Reshaping a nanobody's loops against YcgN

A phenylalanine, carried on a helix near loops rich in acidic residues, was the landmark of the site examined here. The target was UPF0260 protein YcgN from Gammaproteobacteria, possibly a single domain of it, and the binder was a 122-residue nanobody.

Target sequence: MADTLMSDTPFWQRKTLDEMTDAEWESLCDGCGQCCLHKLMDEDTDEIYFTNVACRQLNIKTCQCRHYERRFEFEPDCIKLTRENLPDFEWLPMTCAYRLLAEGKPLPTWHPLLTGSKAAMHGERISVRHIAVKESEVRDWQDHILNKPSWAE

Starting nanobody: QVQLAESGGGLVQAGGSLRLSCAASGRTNRLSAMGWFRQAPGKERDFVAGINYLSRSIYYADSVKGRFTITRDNYKNTLYLQMDSLKPEDTAVYYCKGTRFRTPNSPGYDVWGQGTLVTVSS

Backbone model:
């Protein structure tokens, strides 16, 4: 029944996350860069806060990692999303394809899989391009703590 | 502060196994990641394996995937590296590394152990 109706549909509509190939899984990332923003631990309470300070490896203009294949060597805090650990990341942006698909929701219309490029994603101001600062530009990290994640509307 | 102490290095024949340990002491709840690096004679220090404590993700260098296993004992605050199917190319000084969570006044801090020598004979 469902198989017949889905034979010509895109892989993200017809496959579960567990059924996707590694290439399909990686293609779900829209490249927003939100996961490449640093987190801080409160010195007194150990609570975690998000910042607008970008990882040194992130090119803020393109929102691409300079050393993606070796990223964990340079940034031990870097996250690799897997099918197994995805439930642990409730803080993922509301626009993140991994979160949306896990919740049974469609991809946003600007998603690179639908439009063929990241241009619409950037134009919708989804990426960190417009909010991120370089580590070298930070004078006081407290000034860069977000009151809430920019995506938590 | 956090201190790291490695142990378990030694001499082993190719194809053999060793288990490295890294005991962490001090304020270990402040660690955001831990991992293993190695440095062979005449080479730069290379990544081997790591654990991100926030995401619980585990990472391996391609050269060790399927042969090495990193694990953590939270009760003992000890990181382990089980090294199986060892090759002469694995000969190196192995270092434990811990990365502390950034704080507003201390944005990033790596801690290294003293190193433990692993020699794999052919």
């Amino acid at each position: 029944m469902a198989d017949t109706l889905m034979s010509d549909t895109p892989f993200w509509q017809r496959k579960t996350l567990d059924e996707m190939t590694d290439a399909e899984w990686e293609s779900l990332c829209d490249g927003c860069g939100q996961c490449c923003l640093h987190k801080l631990m409160d010195e007194d309470t150990d609570e975690i806060y998000f910042t607008n300070v970008a990882c040194r490896q992130l090119n803020i203009k393109t929102c691409q990692c300079r050393h993606y294949e070796r990223r964990f060597e340079f940034e031990p805090d870097c996250i690799k999303l897997t099918r197994e650990n995805l439930p642990d990341f409730e803080w993922l942006p509301m626009t993140c394809a991994y979160r949306l698909l896990a919740e049974g929701k469609p991809l946003p219309t600007w998603h690179p899989l639908l439009t063929g490029s990241k241009a619409a994603m950037h134009g919708e101001r989804i990426s960190v391009r417009h909010i991120a600062v370089k580590e070298s530009e930070v004078r006081d990290w407290q000034d860069h703590i977000l009151n809430k994640p920019s995506w938590a509307e | 502060q956090v201190q790291l102490a490695e142990s378990g290095g030694g001499l082993v024949q190719a194809g053999g196994s060793l288990r490295l340990s890294c005991a962490a002491s001090g304020r270990t709840n402040r660690l955001s990641a831990m991992g293993w690096f190695r440095q062979a004679p005449g080479k730069e220090r290379d990544f081997v394996a790591g654990i991100n404590y926030l995401s619980r993700s585990i990472y391996y260098a391609d050269s060790v995937k399927g042969r090495f296993t990193i694990t953590r004992d939270n009760y003992k605050n000890t990181l382990y590296l089980q090294m199986d199917s060892l090759k002469p190319e694995d000969t190196a000084v192995y270092y434990c590394k811990g990365t502390r969570f950034r704080t507003p006044n201390s944005p990033g801090y790596d801690v290294w152990g003293q190193g433990t020598l692993v020699t794999v004979s052919s």

Nothing was measured: all structures were modelled, and every effect on binding was judged from the predicted interface. Each design was built on, and compared with, the best so far, called the template. All changes were in the nanobody, which is numbered sequentially rather than by an antibody scheme.

The first design combined N29V/T103Y, in CDR1 and CDR3. The starting nanobody had no reliable pose, so neither old residue had known contacts. Predicted affinity stayed about level, and the template was unchanged. Tyr103 lay against target Met41 and Glu43, while Val29 found no lasting partner.

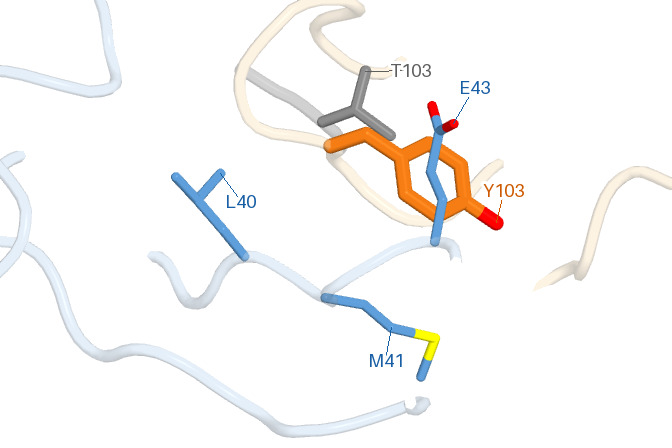
T103Y beside target Leu40, Met41 and Glu43, with the old side chain gray, the new one orange and target residues blue. In every panel, a dashed line is a polar contact in that particular model; some don't hold up in repeat predictions, and the text doesn't count them.

R56K/Y59F altered two CDR2 residues of that same unplaced nanobody. Predicted affinity increased, and this design became the template. Phe59 packed against target Phe72, the landmark, and Lys80, while Lys56 grazed target Asp88. A ring without a hydroxyl may suit an aromatic neighbour and lysine's hydrocarbon stem, though the changes were not tested separately.

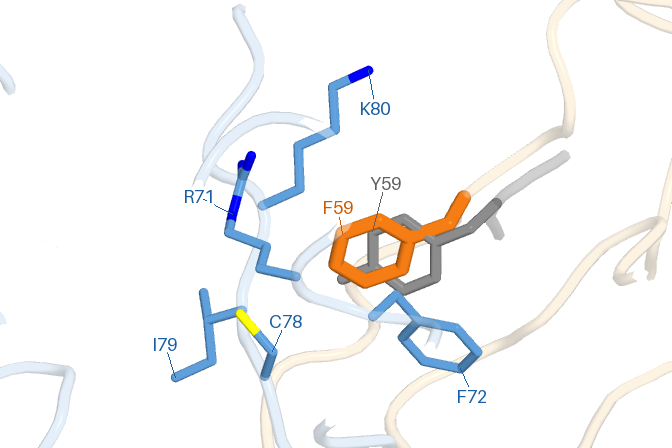
Y59F with target Arg71, Phe72, Cys78, Ile79 and Lys80.

F59I/N105K replaced that ring, along with a CDR3 asparagine that only brushed target Glu43. The result was a decrease in predicted affinity, with no dependable pose. Isoleucine is hydrophobic, but its branched shape may be a poor substitute for a flat ring against target Phe72.

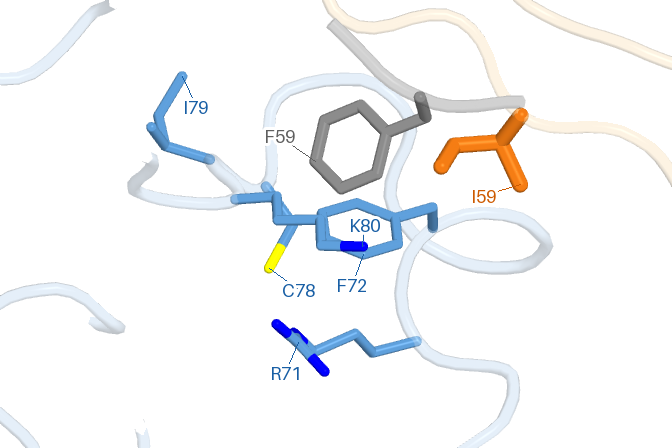
F59I with target Arg71, Phe72 and Lys80.

S55R/F59G changed CDR2 Ser55, which rested on target Ile79 and Phe89, and again Phe59. Predicted affinity decreased, and the model could not place the nanobody confidently. Glycine left nothing to pack on target Phe72 and Lys80, and arginine brought a charge to a hydrophobic patch; either could have been responsible.

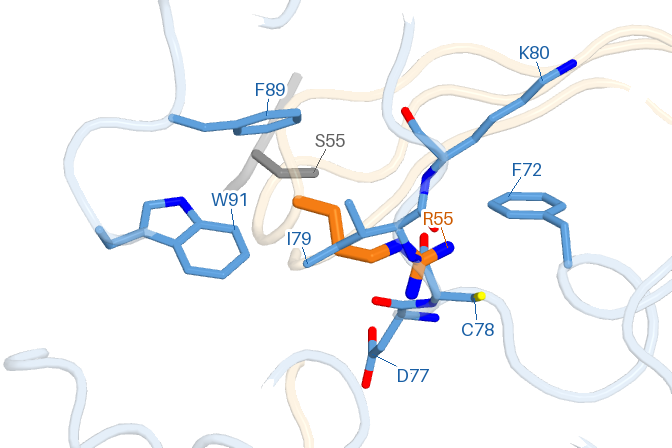
S55R, overlaid on the template's pose, near target Ile79, Phe89 and Trp91.

In N52H/S57D, both original CDR2 residues hydrogen-bonded to the target's backbone, Asn52 at Asp77 and Ser57 at Lys80, and packed on those residues too. A large decrease in predicted affinity followed, and the pose became uncertain. Backbone bonds demand precise geometry, which a bulkier histidine or a charged aspartate probably could not reproduce.

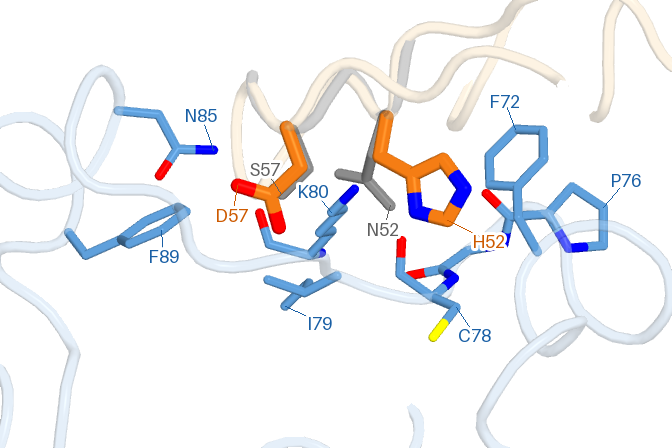
N52H/S57D, overlaid on the template's pose, near target Pro76, Asp77 and Lys80.

R30N/P104H involved two loops. CDR1 Arg30 formed a salt bridge with target Asp46, bonded to the backbone of Glu43 and packed on Met41 and Glu43; CDR3 Pro104 lay on target Leu40 and Gln142. Predicted affinity decreased sharply, leaving no trustworthy pose. Asparagine lacks arginine's reach and charge, a plausible cause, although histidine may also have fitted badly.

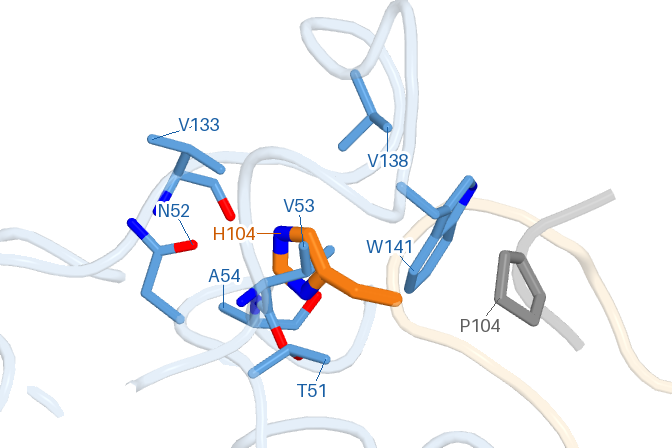
P104H, overlaid on the template's pose, with target Val53, Val133, Val138 and Trp141.

F59Y/T99I restored the tyrosine facing target Phe72 and Lys80, and replaced CDR3 Thr99, which touched target Pro76. Here predicted affinity decreased and the placement was unresolved. Together with the unplaced starting nanobody, this suggested that a hydroxyl at position 59 was unwelcome, but Ile99 could have contributed.

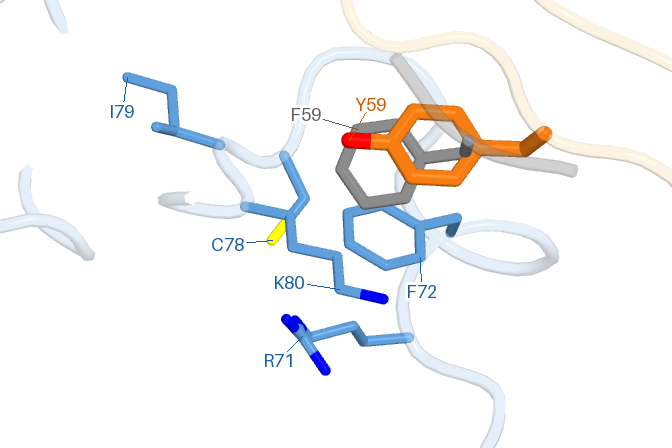
F59Y with target Arg71, Phe72, Cys78 and Lys80.

S57Y/T103R exchanged two small hydroxyl residues: Ser57, bonded to the backbone of target Lys80, and Thr103, which hydrogen-bonded to and packed on target Glu43. Predicted affinity showed a steep decrease, with no settled pose. Tyrosine may have been too large for the serine's close approach, and any attraction between Arg103 and the glutamate was apparently insufficient.

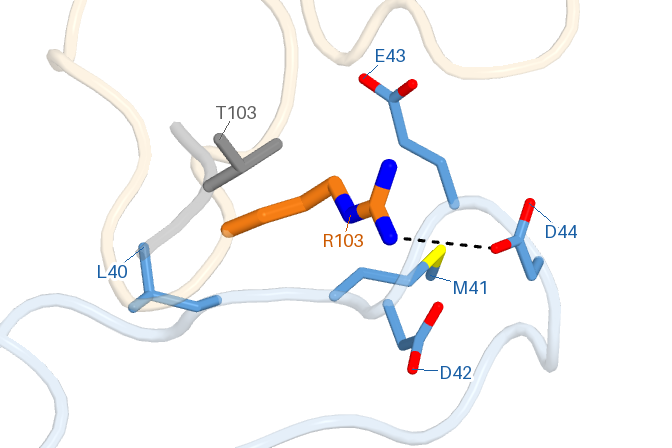
T103R with target Met41, Asp42, Glu43 and Asp44.

R30L/F101L put leucine in place of both Arg30, the partner of target Asp46, and CDR3 Phe101, which packed on target Met41 and Ile48. The decrease in predicted affinity was large, and no clear pose emerged. Leucine at 101 remained hydrophobic, whereas at 30 it could form no salt bridge, making the lost arginine the likelier cause.

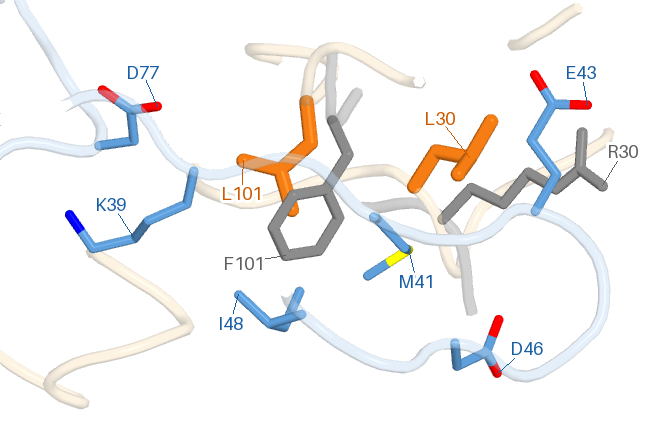
R30L/F101L with target Met41, Glu43, Asp46 and Ile48.

R102V/N105V lay entirely in CDR3. Arg102 hydrogen-bonded to target His38, packed on His38 and Trp141, and paired backbone to backbone with Met41; Asn105 merely skimmed target Glu43. Predicted affinity decreased greatly, and the pose was no longer credible. Valine was probably too short to replace arginine's side-chain contacts.

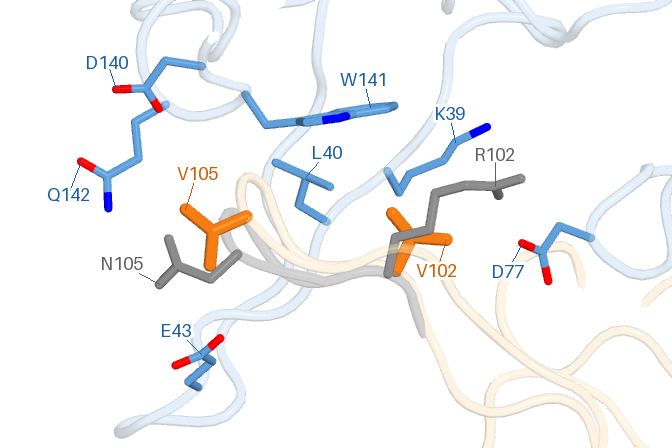
R102V/N105V, overlaid on the template's pose, near target Leu40, Glu43 and Trp141.

R102Y/N105K revisited those two residues and their contacts with longer replacements. Again there was a large decrease in predicted affinity and no reliable placement. Bulk alone apparently did not substitute for arginine's flexible, charged side chain near target His38 and Trp141, though position 105 changed both times.

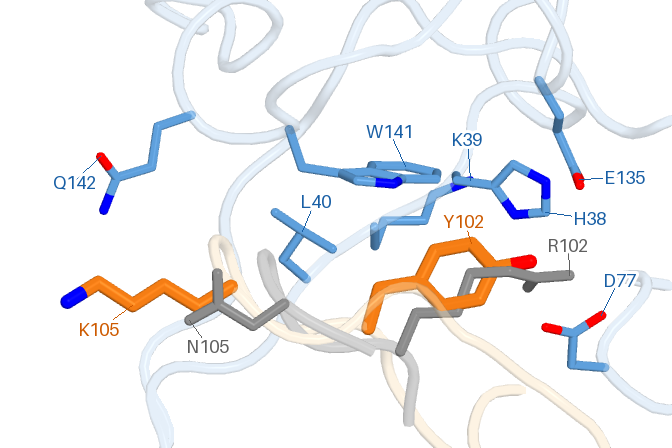
R102Y/N105K with target His38, Lys39, Trp141 and Gln142.

F101V/N105S shrank the ring lying on target Met41 and Ile48 and the asparagine near target Glu43. Predicted affinity was essentially unchanged, so the template stood. Val101 kept only target Met41, and Ser105 hydrogen-bonded to target Glu43. Elsewhere, new packing on target Asp77 and Trp141 may have offset lost contacts, including those of nanobody Ser57 with target Lys80. Neither Phe101 nor Asn105 seemed indispensable, which pointed further toward nanobody Arg30 and Arg102 in the earlier decreases.

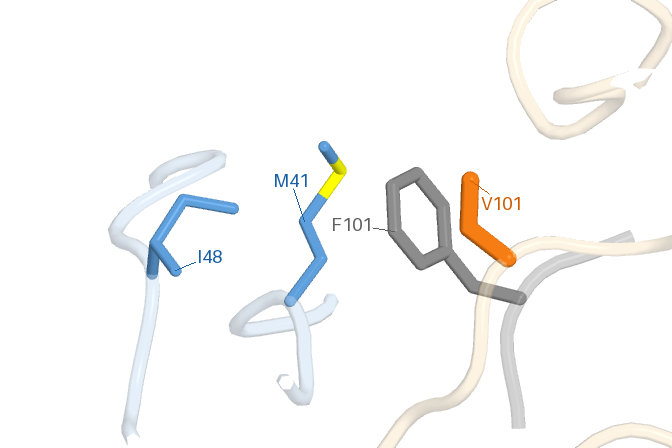
F101V with target Met41 and Ile48.

S55Y/F101M changed the serine on target Ile79 and Phe89 and the phenylalanine on target Met41 and Ile48. Predicted affinity increased substantially, making this the new template. Tyr55 kept the serine's partners, added target Asp77 and Cys78, and hydrogen-bonded through its backbone to target Asn85. Met101 lay along target Leu40, Met41 and Asp77. The ring probably covered the hydrophobic patch more fully, while flexible methionine adapted to the target's strand, but their shares could not be separated. Nearby, nanobody Leu54 reached target Met41, and nanobody Pro104 reached target Tyr49.

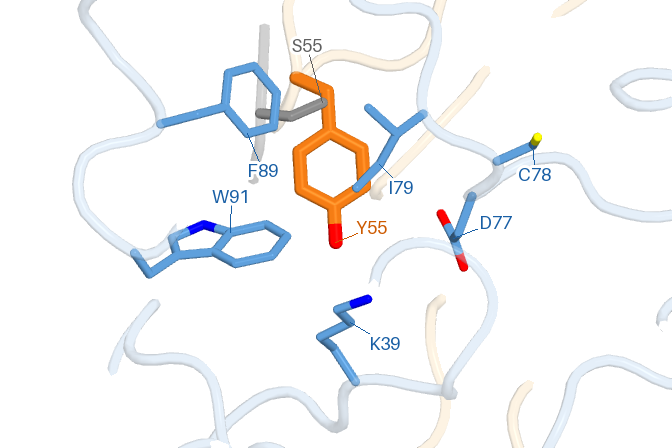
S55Y with target Asp77, Cys78, Ile79 and Phe89.

A33S/T99W enlarged CDR1 Ala33, which packed on target Phe72 and Pro76, and Thr99, which touched Pro76 alone. An increase in predicted affinity made this the template in turn. Ser33 retained alanine's packing and added a hydrogen bond to the backbone of target Pro76, while Trp99 spanned target Pro76 and Phe72. Proline and phenylalanine both pack well against a broad aromatic face, so the ring, the new bond or both may have helped.

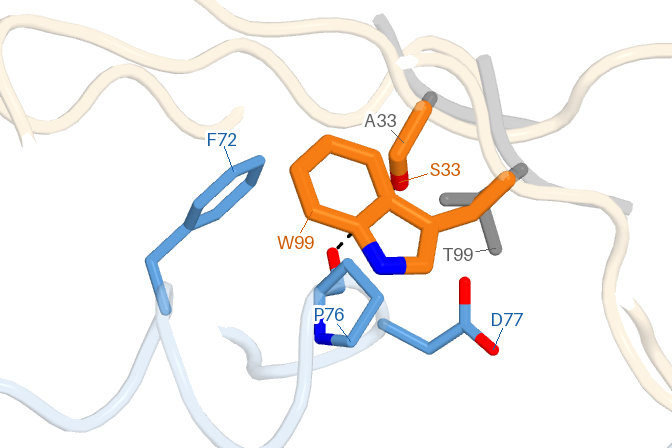
A33S/T99W with target Phe72, Pro76 and Asp77.

P104R/P107D replaced two CDR3 prolines. Pro104 now packed on target Leu40, Tyr49, Gln142 and Ile145, whereas Pro107 had no persistent contact. Predicted affinity hardly moved, and the changes were not kept. Arg104 hydrogen-bonded to target Tyr49 and, through its backbone, to Gln142, but gave up Leu40; Asp107 found no steady partner. New polar bonds seemed roughly to balance lost packing.

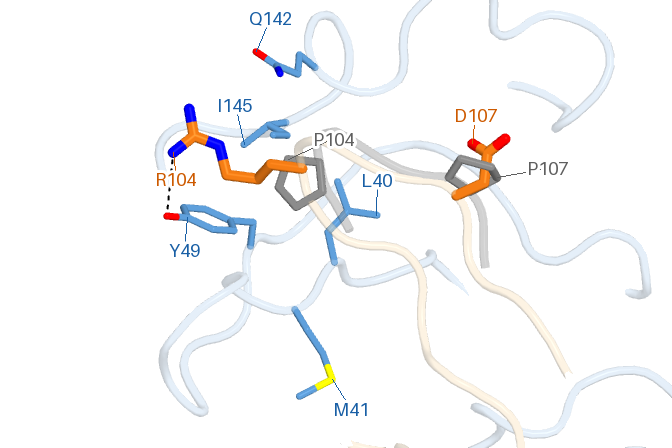
P104R/P107D with target Leu40, Tyr49, Gln142 and Ile145.

The best design overall carried A33S/S55Y/R56K/Y59F/T99W/F101M. Its predicted affinity was far above that of the starting nanobody, although the modelled interface was only moderately confident.

Final nanobody: QVQLAESGGGLVQAGGSLRLSCAASGRTNRLSSMGWFRQAPGKERDFVAGINYLYKSIFYADSVKGRFTITRDNYKNTLYLQMDSLKPEDTAVYYCKGWRMRTPNSPGYDVWGQGTLVTVSS

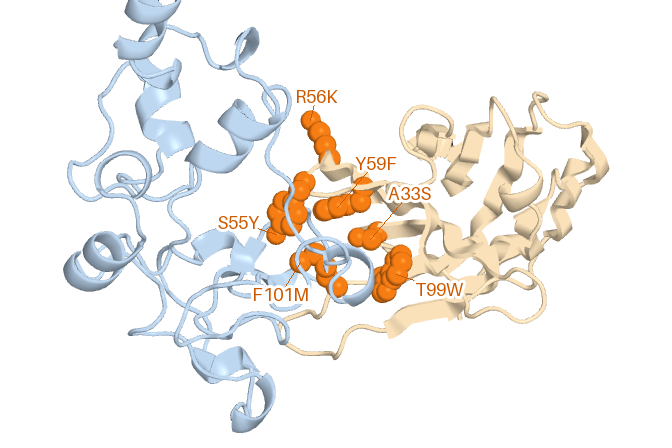
The final complex, with the target pale blue, the nanobody pale orange and side chains that differ from the start as orange spheres.

For this target, the predictions favored aromatic packing around its Phe72 and Pro76, supplied by nanobody Phe59, Trp99 and framework Phe47. They also favored tyrosine at nanobody position 55 over target Ile79 and Phe89, and a hydrophobic residue at 101, with methionine in the best design, against target Leu40 and Met41. Compact polar side chains at nanobody positions 33, 52 and 57 bonded to the target's backbone at Pro76 and Lys80. Nanobody Arg30 and Lys56 formed salt bridges with target Asp46 and Asp88, while nanobody Arg102 lay against target Trp141 and paired with the Met41 backbone.

The predictions argued against replacing nanobody Arg30, Phe59 or Arg102, placing bulky or charged groups at 52 and 57, or putting arginine at 55. Because every design paired two changes, these preferences remained inferences rather than isolated effects.